Designing a minibinder against a Clavibacter septum formation-related protein

The target is a septum formation-related domain-containing protein from Clavibacter michiganensis, possibly just one domain of it.

Target sequence: MQGPAAAGVQAWDALLGGECIEPYATPWEEEFTVVDCGSEHHAQMVARVALPQTGDEFPGEDAVRDSADELCIADTVIDYAAARAYDDVQYQAAYPISQDEWMAGDRDVYCFVSRAGGGTFTGTIGVPQPPVVP

Starting 78-residue minibinder: EEEERRRREEEERRRRELRIIGPDGKVYLFDADGNLYEIDSKGRRYSVDEEEAEKLRRPYSRAIEEMKEYLRRRERER

This is the structural model for those sequences.
């Protein structure tokens, strides 16, 4: 399924990659409001990317966080030329943190960019993403 | 389920790291103590020289202070 998800209120696990979000506080919210990327927006969920670990045993929070860092900073996820228009870009990630989530099938990293000073973007910061396979 | 996502949010706040994209296109991390690291393409952390670190902190100073204040509040609650 290819993002971005439709404008409006979306559950966190309905995001697919490319969604511009207004307002934004944390990647751990239950729901996000998706807006048009041509409008000013506080964040973009730039990518939903599968973690490389497999199997039924949760790899551990540190391993998953390290993988999220690698996945979210790829130049296939963030358009660094677009990001350089701003001086305070930060990224944050949401990912599974427990055996319960892992066993429930949560296997994706959700990569968000925002501005540390609280400002907005206009336009996209993410590279267009391939379809997410559920 | 909802409690699990709230627990994740609290645990992330405890670990407080600020991950930034610098003006040079490089990726950096500020830890809770204010140390700066560069992150390579494999997510590995490398120390950054203090002079360079000071230049990079300036636009993120508010976010860093908010992170430190959050940690101080948590310490008082114990």
């Amino acid at each position: 399924m290819q993002g971005p998800a439709a404008a409006g209120v979306q559950a966190w696990d309905a995001l697919l990659g490319g969604e511009c979000i207004e307002p934004y506080a944390t990647p751990w919210e239950e729901e996000f409001t998706v807006v048009d990327c041509g409008s000013e927006h506080h964040a973009q969920m730039v990518a939903r990317v599968a973690l490389p670990q497999t199997g039924d045993e949760f790899p551990g929070e540190d391993a998953v966080r390290d993988s999220a860092d690698e996945l979210c900073i790829a130049d296939t996820v963030i358009d660094y030329a677009a990001a350089r228009a701003y001086d305070d870009v930060q990224y944050q990630a949401a990912y599974p943190i427990s055996q319960d989530e892992w066993m429930a099938g949560d296997r994706d990293v959700y990569c968000f960019v925002s501005r540390a000073g609280g400002g907005t973007f206009t336009g996209t910061i993410g590279v267009p993403q391939p379809p997410v396979v559920p | 389920e909802e409690e699990e996502r709230r627990r994740r949010e609290e645990e992330e706040r405890r670990r407080r790291e600020l991950r930034i994209i610098g003006p040079d296109g490089k990726v950096y991390l500020f830890d809770a103590d204010g140390n700066l690291y560069e992150i390579d393409s494999k997510g590995r952390r490398y120390s950054v020289d203090e002079e360079e670190a000071e230049k990079l902190r300036r636009p993120y100073s508010r976010a860093i202070e908010e992170m430190k204040e959050y940690l101080r509040r948590r310490e008082r609650e114990r």

The target's site spans helices, loops and a strand at V89 to Y91, mixing acidic residues such as D69 and E70 with hydrophobic ones such as W28, I73 and Y80. However plausible they seem, all structures and binding effects here are computed, not measured. Mutations are always in the binder, and each variant is built on and compared with the template, the best design so far.

Problem. Binder E9 has no steady target contact, while strand residue L18 rests against target Q90. Is E9D/L18D a poorer predicted binder than the template?

Solution. Yes, far poorer, with no reliable pose. Aspartate suits strands badly and may disrupt this one, though E9D could contribute.

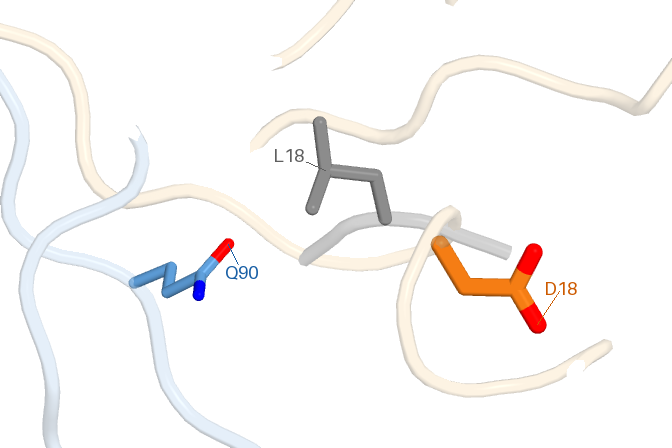
L18D near target Q90, with the old side chain gray, the new one orange and target residues blue. These views use one predicted model apiece and draw its polar contacts as dashes; the text goes by what most predictions agree on, which may be fewer bonds.

Problem. Binder E4 and E9, in the first helix, make no lasting target contact. What happens to binding with E4L/E9Q?

Solution. It probably deteriorates. L4 meets target I97, and Q9 lies against target T26, W28 and E29, hydrogen bonding to the W28 backbone. These gains leave the decline unexplained.

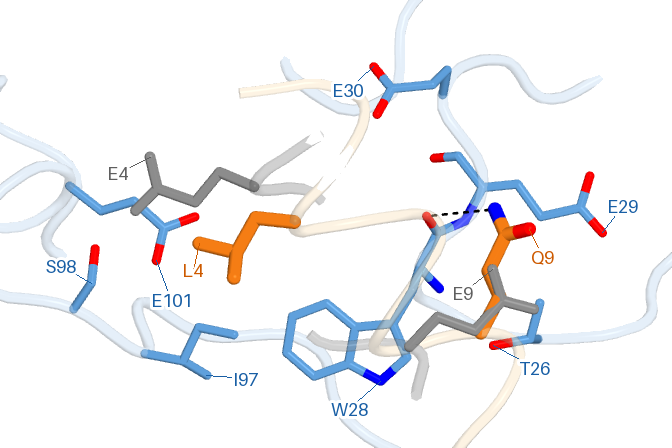
E4L/E9Q with target T26, W28, E29 and I97.

Problem. Binder E3 also lacks a steady partner. Would you estimate that E3R strengthens, weakens or preserves binding?

Solution. It weakens binding, by this estimate. R3 only grazes target W12, W28, E30 and E101, and the pose shifts. Salt bridges form elsewhere, but the new placement may fit less well.

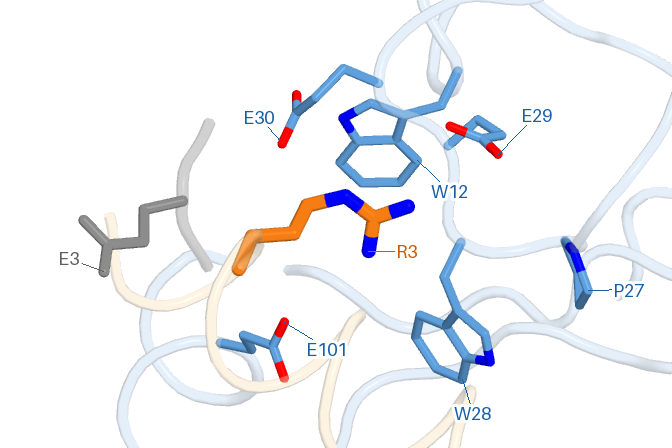
E3R near target W12, W28, E30 and E101, with the old binder overlaid on the new pose.

Problem. Binder R19 sits near target R65, forms a salt bridge with target D69 and pairs backbones with target Y91; binder P23 brushes target R84. Is R19L/P23D predicted to bind worse?

Solution. No, about equally, but in a different pose. D23 still brushes R84, while L19 contacts target I73, Y80 and V89 and pairs backbones with V89. The strand apparently slides, giving leucine a hydrophobic home. The template stays.

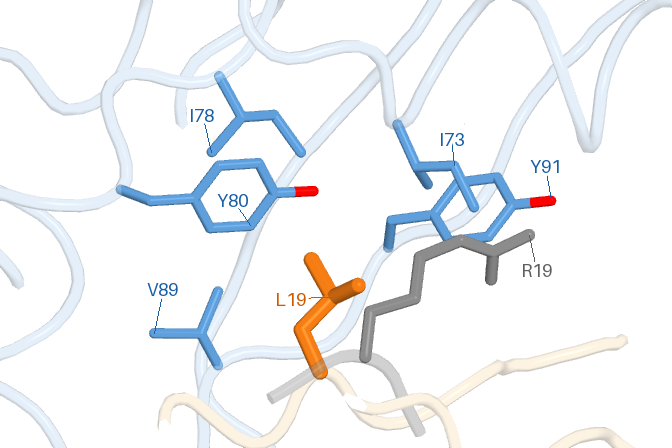
R19L with target I73, Y80 and V89, with the old binder overlaid on the new pose.

Problem. Binder I21 nestles among target I78, Y80 and V89, and binder Y60 contacts target D88, V89 and A116. Both hydrogen bond to the V89 backbone. True or false: I21R/Y60H lowers predicted binding.

Solution. True, greatly, and no dependable pose emerges. Burying arginine in a hydrophobic patch is a likely cost, though losing the tyrosine may also matter.

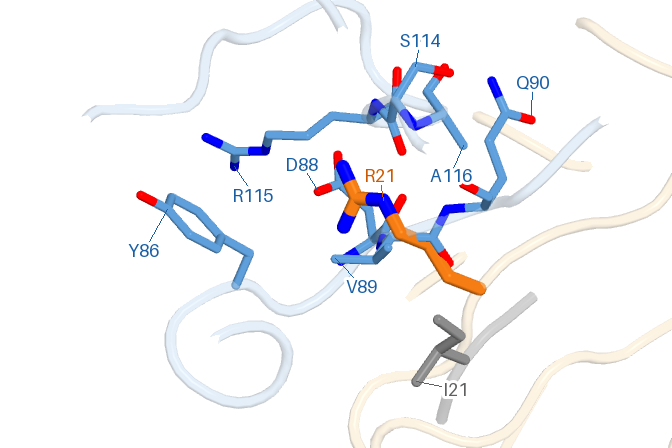
I21R near target D88, V89 and Q90, with the variant overlaid on the earlier pose.

Problem. Binder G43, in a strand, scarcely reaches target D69 and E70. Is G43L bad news for binding?

Solution. No, good news: predicted binding rises, and this becomes the template. L43 lies against target D66, D69 and E70, plausibly filling space that glycine leaves empty. Binder E10 and R14 also gain salt bridges to target R65 and D69, respectively.

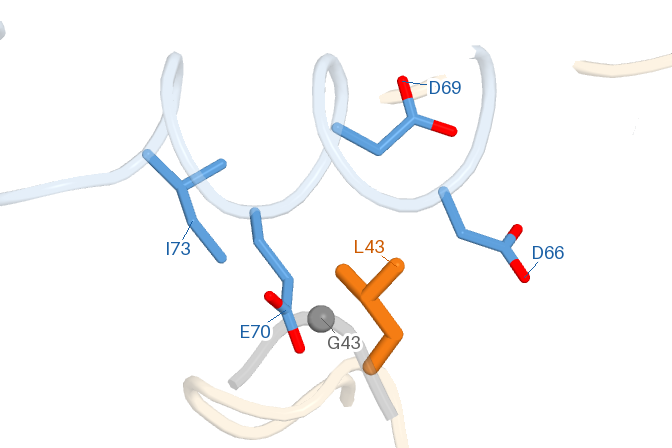
G43L with target D66, D69 and E70.

Problem. Binder R14 bridges to target D69 beside the like-charged target R65; binder S41 skims target E70 and I73. Is R14L/S41R a poorer predicted binder?

Solution. No, an equivalent one, so the template stays. L14 touches target P27 and Q92. R41 contacts target I73 and Y80, bonds to the I73 backbone and bridges to target D75. The gained and lost bridges may cancel.

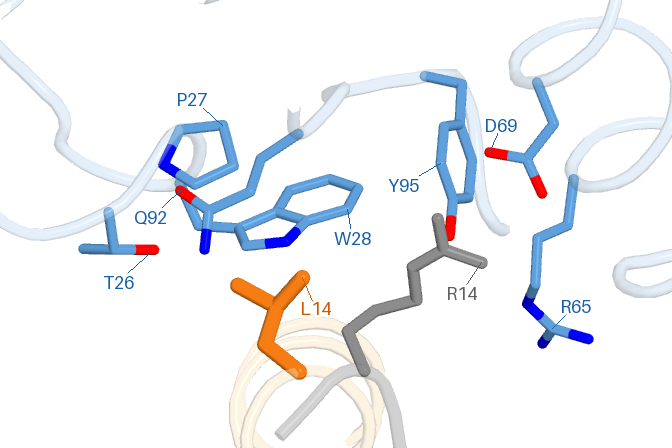
R14L with target P27, R65, D69 and Q92.

Problem. Binder E11 hydrogen bonds to target T26 and touches target W28; binder L43 covers target D66, D69 and E70. What happens to binding with E11R/L43Y?

Solution. It probably declines. R11 bridges to target E29, but Y43 engages only D69, with a hydrogen bond, and binder E10 loses target R65 and Y95. Either larger side chain might unsettle the fit.

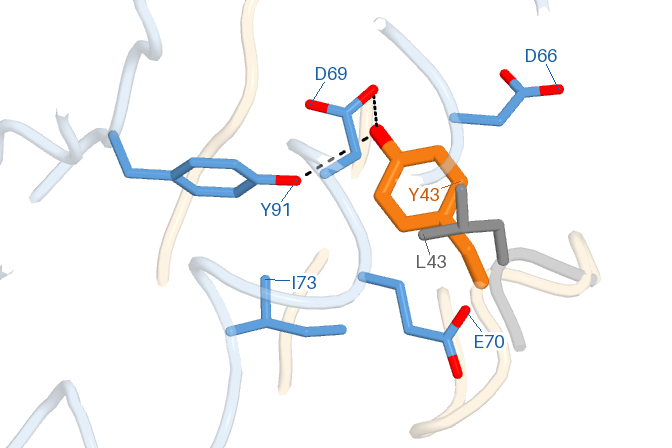
L43Y with target D66, D69 and E70.

Problem. Binder R19 and L43 both touch target D69, R19 through a salt bridge. What is your estimate for R19E/L43F: stronger, weaker or unchanged binding?

Solution. Much weaker, by this estimate. E19 keeps the backbone pairing with target Y91 but puts negative charge beside D69, and F43 contacts target D69, I73 and Y91. Repulsion is a likely cause, though phenylalanine may share responsibility.

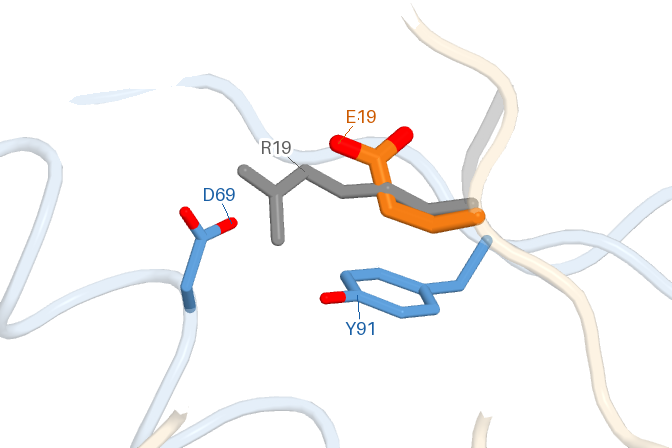
R19E with target D69 and Y91.

Problem. Binder D24 lightly touches target R84, and binder L43 spans target D66, D69 and E70. Is D24N/L43R expected to bind worse?

Solution. Yes, worse. N24 has no steady contact, R43 engages only D66, and binder P23 loses a backbone hydrogen bond to R84. A new R43 salt bridge to D66 apparently cannot offset these losses.

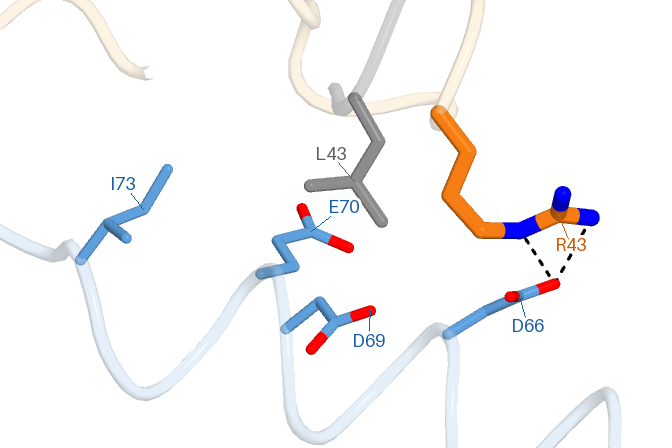
L43R with target D66, D69 and E70.

Problem. Binder R7 contacts target W28 and I97 and bridges to target E101; binder G25 grazes target Y80 and R84. True or false: R7K/G25F reduces predicted binding.

Solution. True. F25 lies against target Y80, A81 and R84, but K7 keeps only I97. Lysine may lack arginine's reach and flat stacking surface, or replacing glycine may strain the fold.

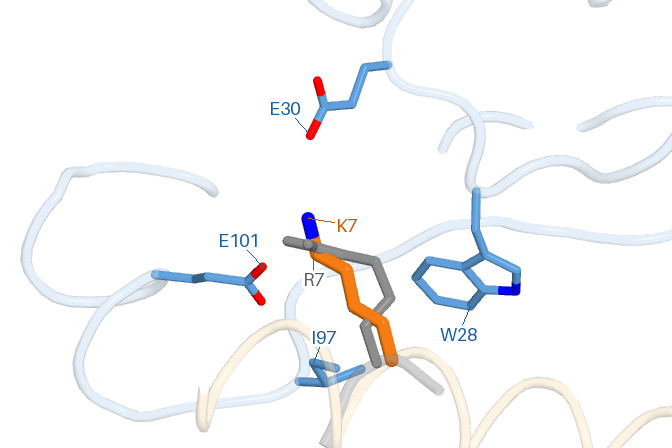
R7K with target W28, I97 and E101.

Problem. Binder E3 now sits against the like-charged target E101, and binder E11 contacts target T26 and W28. Is E3R/E11N bad news for binding?

Solution. No, predicted binding rises, and both mutations enter the template. R3 touches target W12 and bridges to E101, while N11 stays against T26 and W28. Turning repulsion into attraction plausibly helps, but E3R alone hurt the starting design, so any benefit seems to depend on L43 or N11.

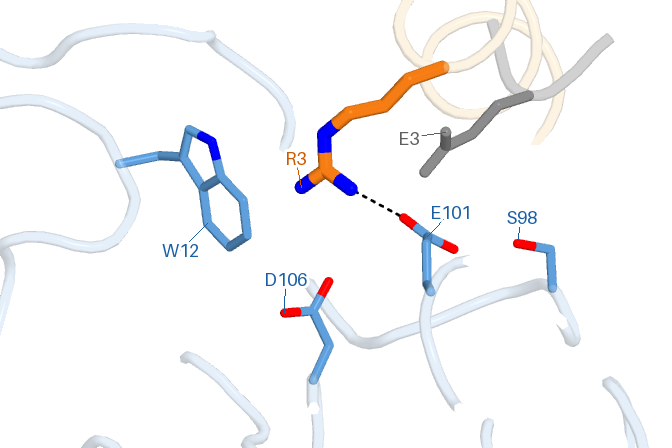
E3R with target W12 and E101.

Problem. Binder R6 touches target S98, and binder S41 has only glancing contact with target E70 and I73. Is R6L/S41K a poorer predicted binder?

Solution. No, a better one, and it becomes the template. L6 meets the hydrophobic target I97. K41 bridges to target D75 and hydrogen bonds to target Y80 and the I73 backbone. R41 made similar contacts without a net gain, so neither mutation can take sole credit.

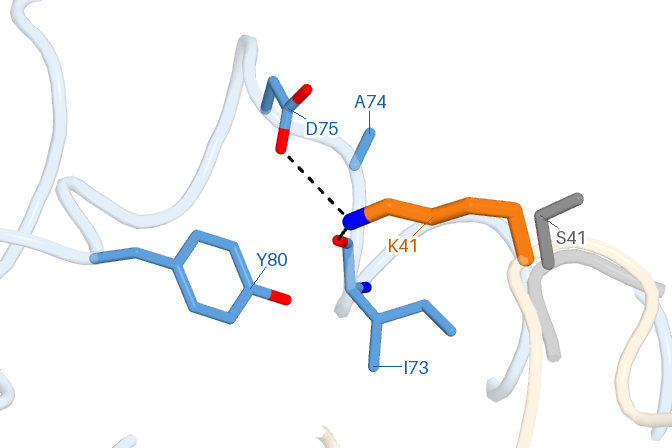
S41K with target I73, D75 and Y80.

Problem. Binder R19 engages target D69 and Y91, while binder M67 has no steady target contact. What happens to binding with R19T/M67F?

Solution. It probably falls sharply. T19 keeps Y91 but loses D69, and binder R3 and R7 lose their bridges to target E30. The D69 bridge may matter in this pose, although F67, still without target contact, could disturb the fold.

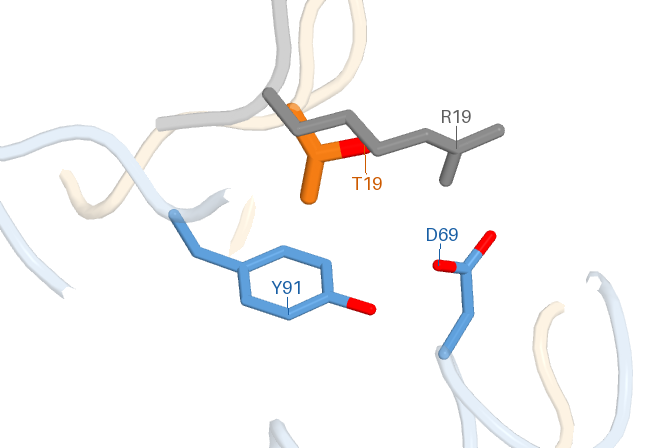
R19T with target D69 and Y91.

Problem. Binder I21 fits against target I78, Y80 and V89; binder R62 has no steady partner. Would you expect I21M/R62N to strengthen, weaken or preserve binding?

Solution. The estimate is much weaker binding. M21 keeps those contacts and adds target Y91, but binder P23 and Y60 lose hydrogen bonds to target R84 and V89, respectively. Flexible methionine may brace the strand less well, or N62, still out of contact, may destabilize its helix.

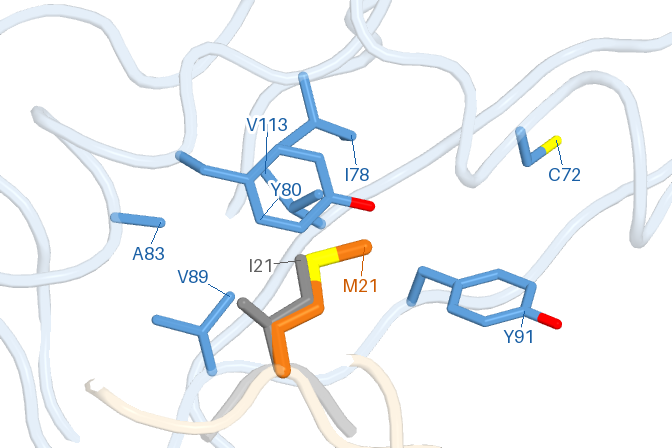
I21M with target I78, Y80, V89 and Y91.

Problem. Binder K42 forms a salt bridge with target E70, and binder R62 has no lasting target contact. Is K42Y/R62E predicted to bind worse?

Solution. Yes, far worse. Y42 only skims E70, E62 finds no partner, and binder K41 loses its bridge to target D75. Removing positive charge opposite an acidic surface is a plausible cause.

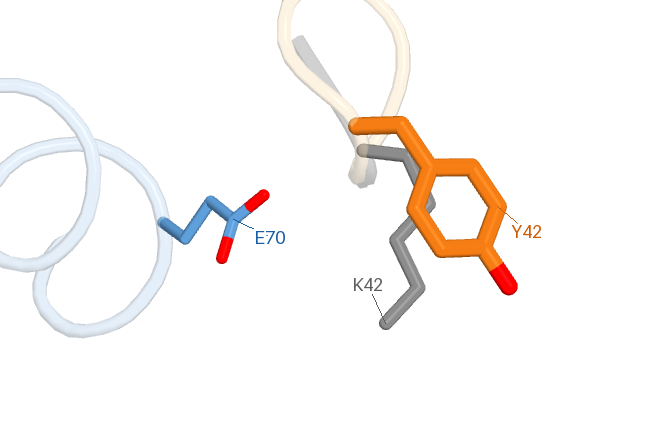
K42Y with target E70.

The best design overall carries E3R/R6L/E11N/S41K/G43L. It has a confidently modelled interface and is predicted to bind far better than the start.

Final sequence: EERERLRREENERRRRELRIIGPDGKVYLFDADGNLYEIDKKLRRYSVDEEEAEKLRRPYSRAIEEMKEYLRRRERER

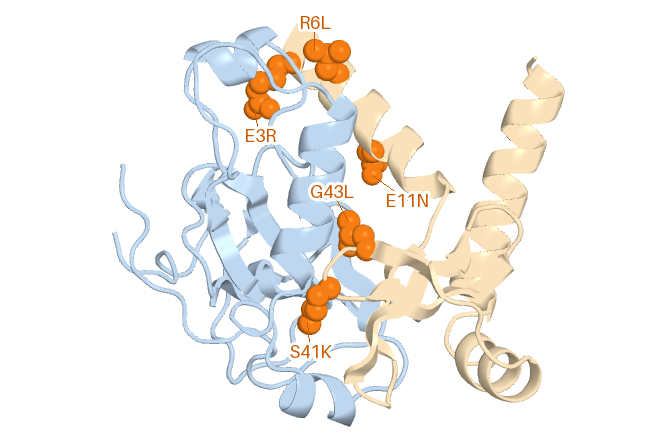
The final complex, with the target pale blue, the binder pale orange and side chains changed from the start as orange spheres.

The predictions favor a binder strand paired with target V89 and Y91, with L18 against target Q90, R19 bridging to target D69, and branched, hydrophobic I21 against target I78 and Y80. Binder V27 and Y60 add packing around this strand. Along the target's acidic stretch, they favor binder K41 and K42 opposite D75 and E70, and leucine at 43, the only gain traced to a single mutation. In the first helix, they favor R3 and R7 near target E30 (R3's partner in the final model), L6 on target I97, N11 on target W28, and E10 opposite target R65.

Most cautions come from paired mutations and so are tentative. The predictions disfavor acid at binder positions 18 and 19, threonine at 19, arginine or methionine at 21, aromatics or arginine at 43, and giving up R7, K42, Y60 or R62. Extra contacts alone do not guarantee better predicted binding.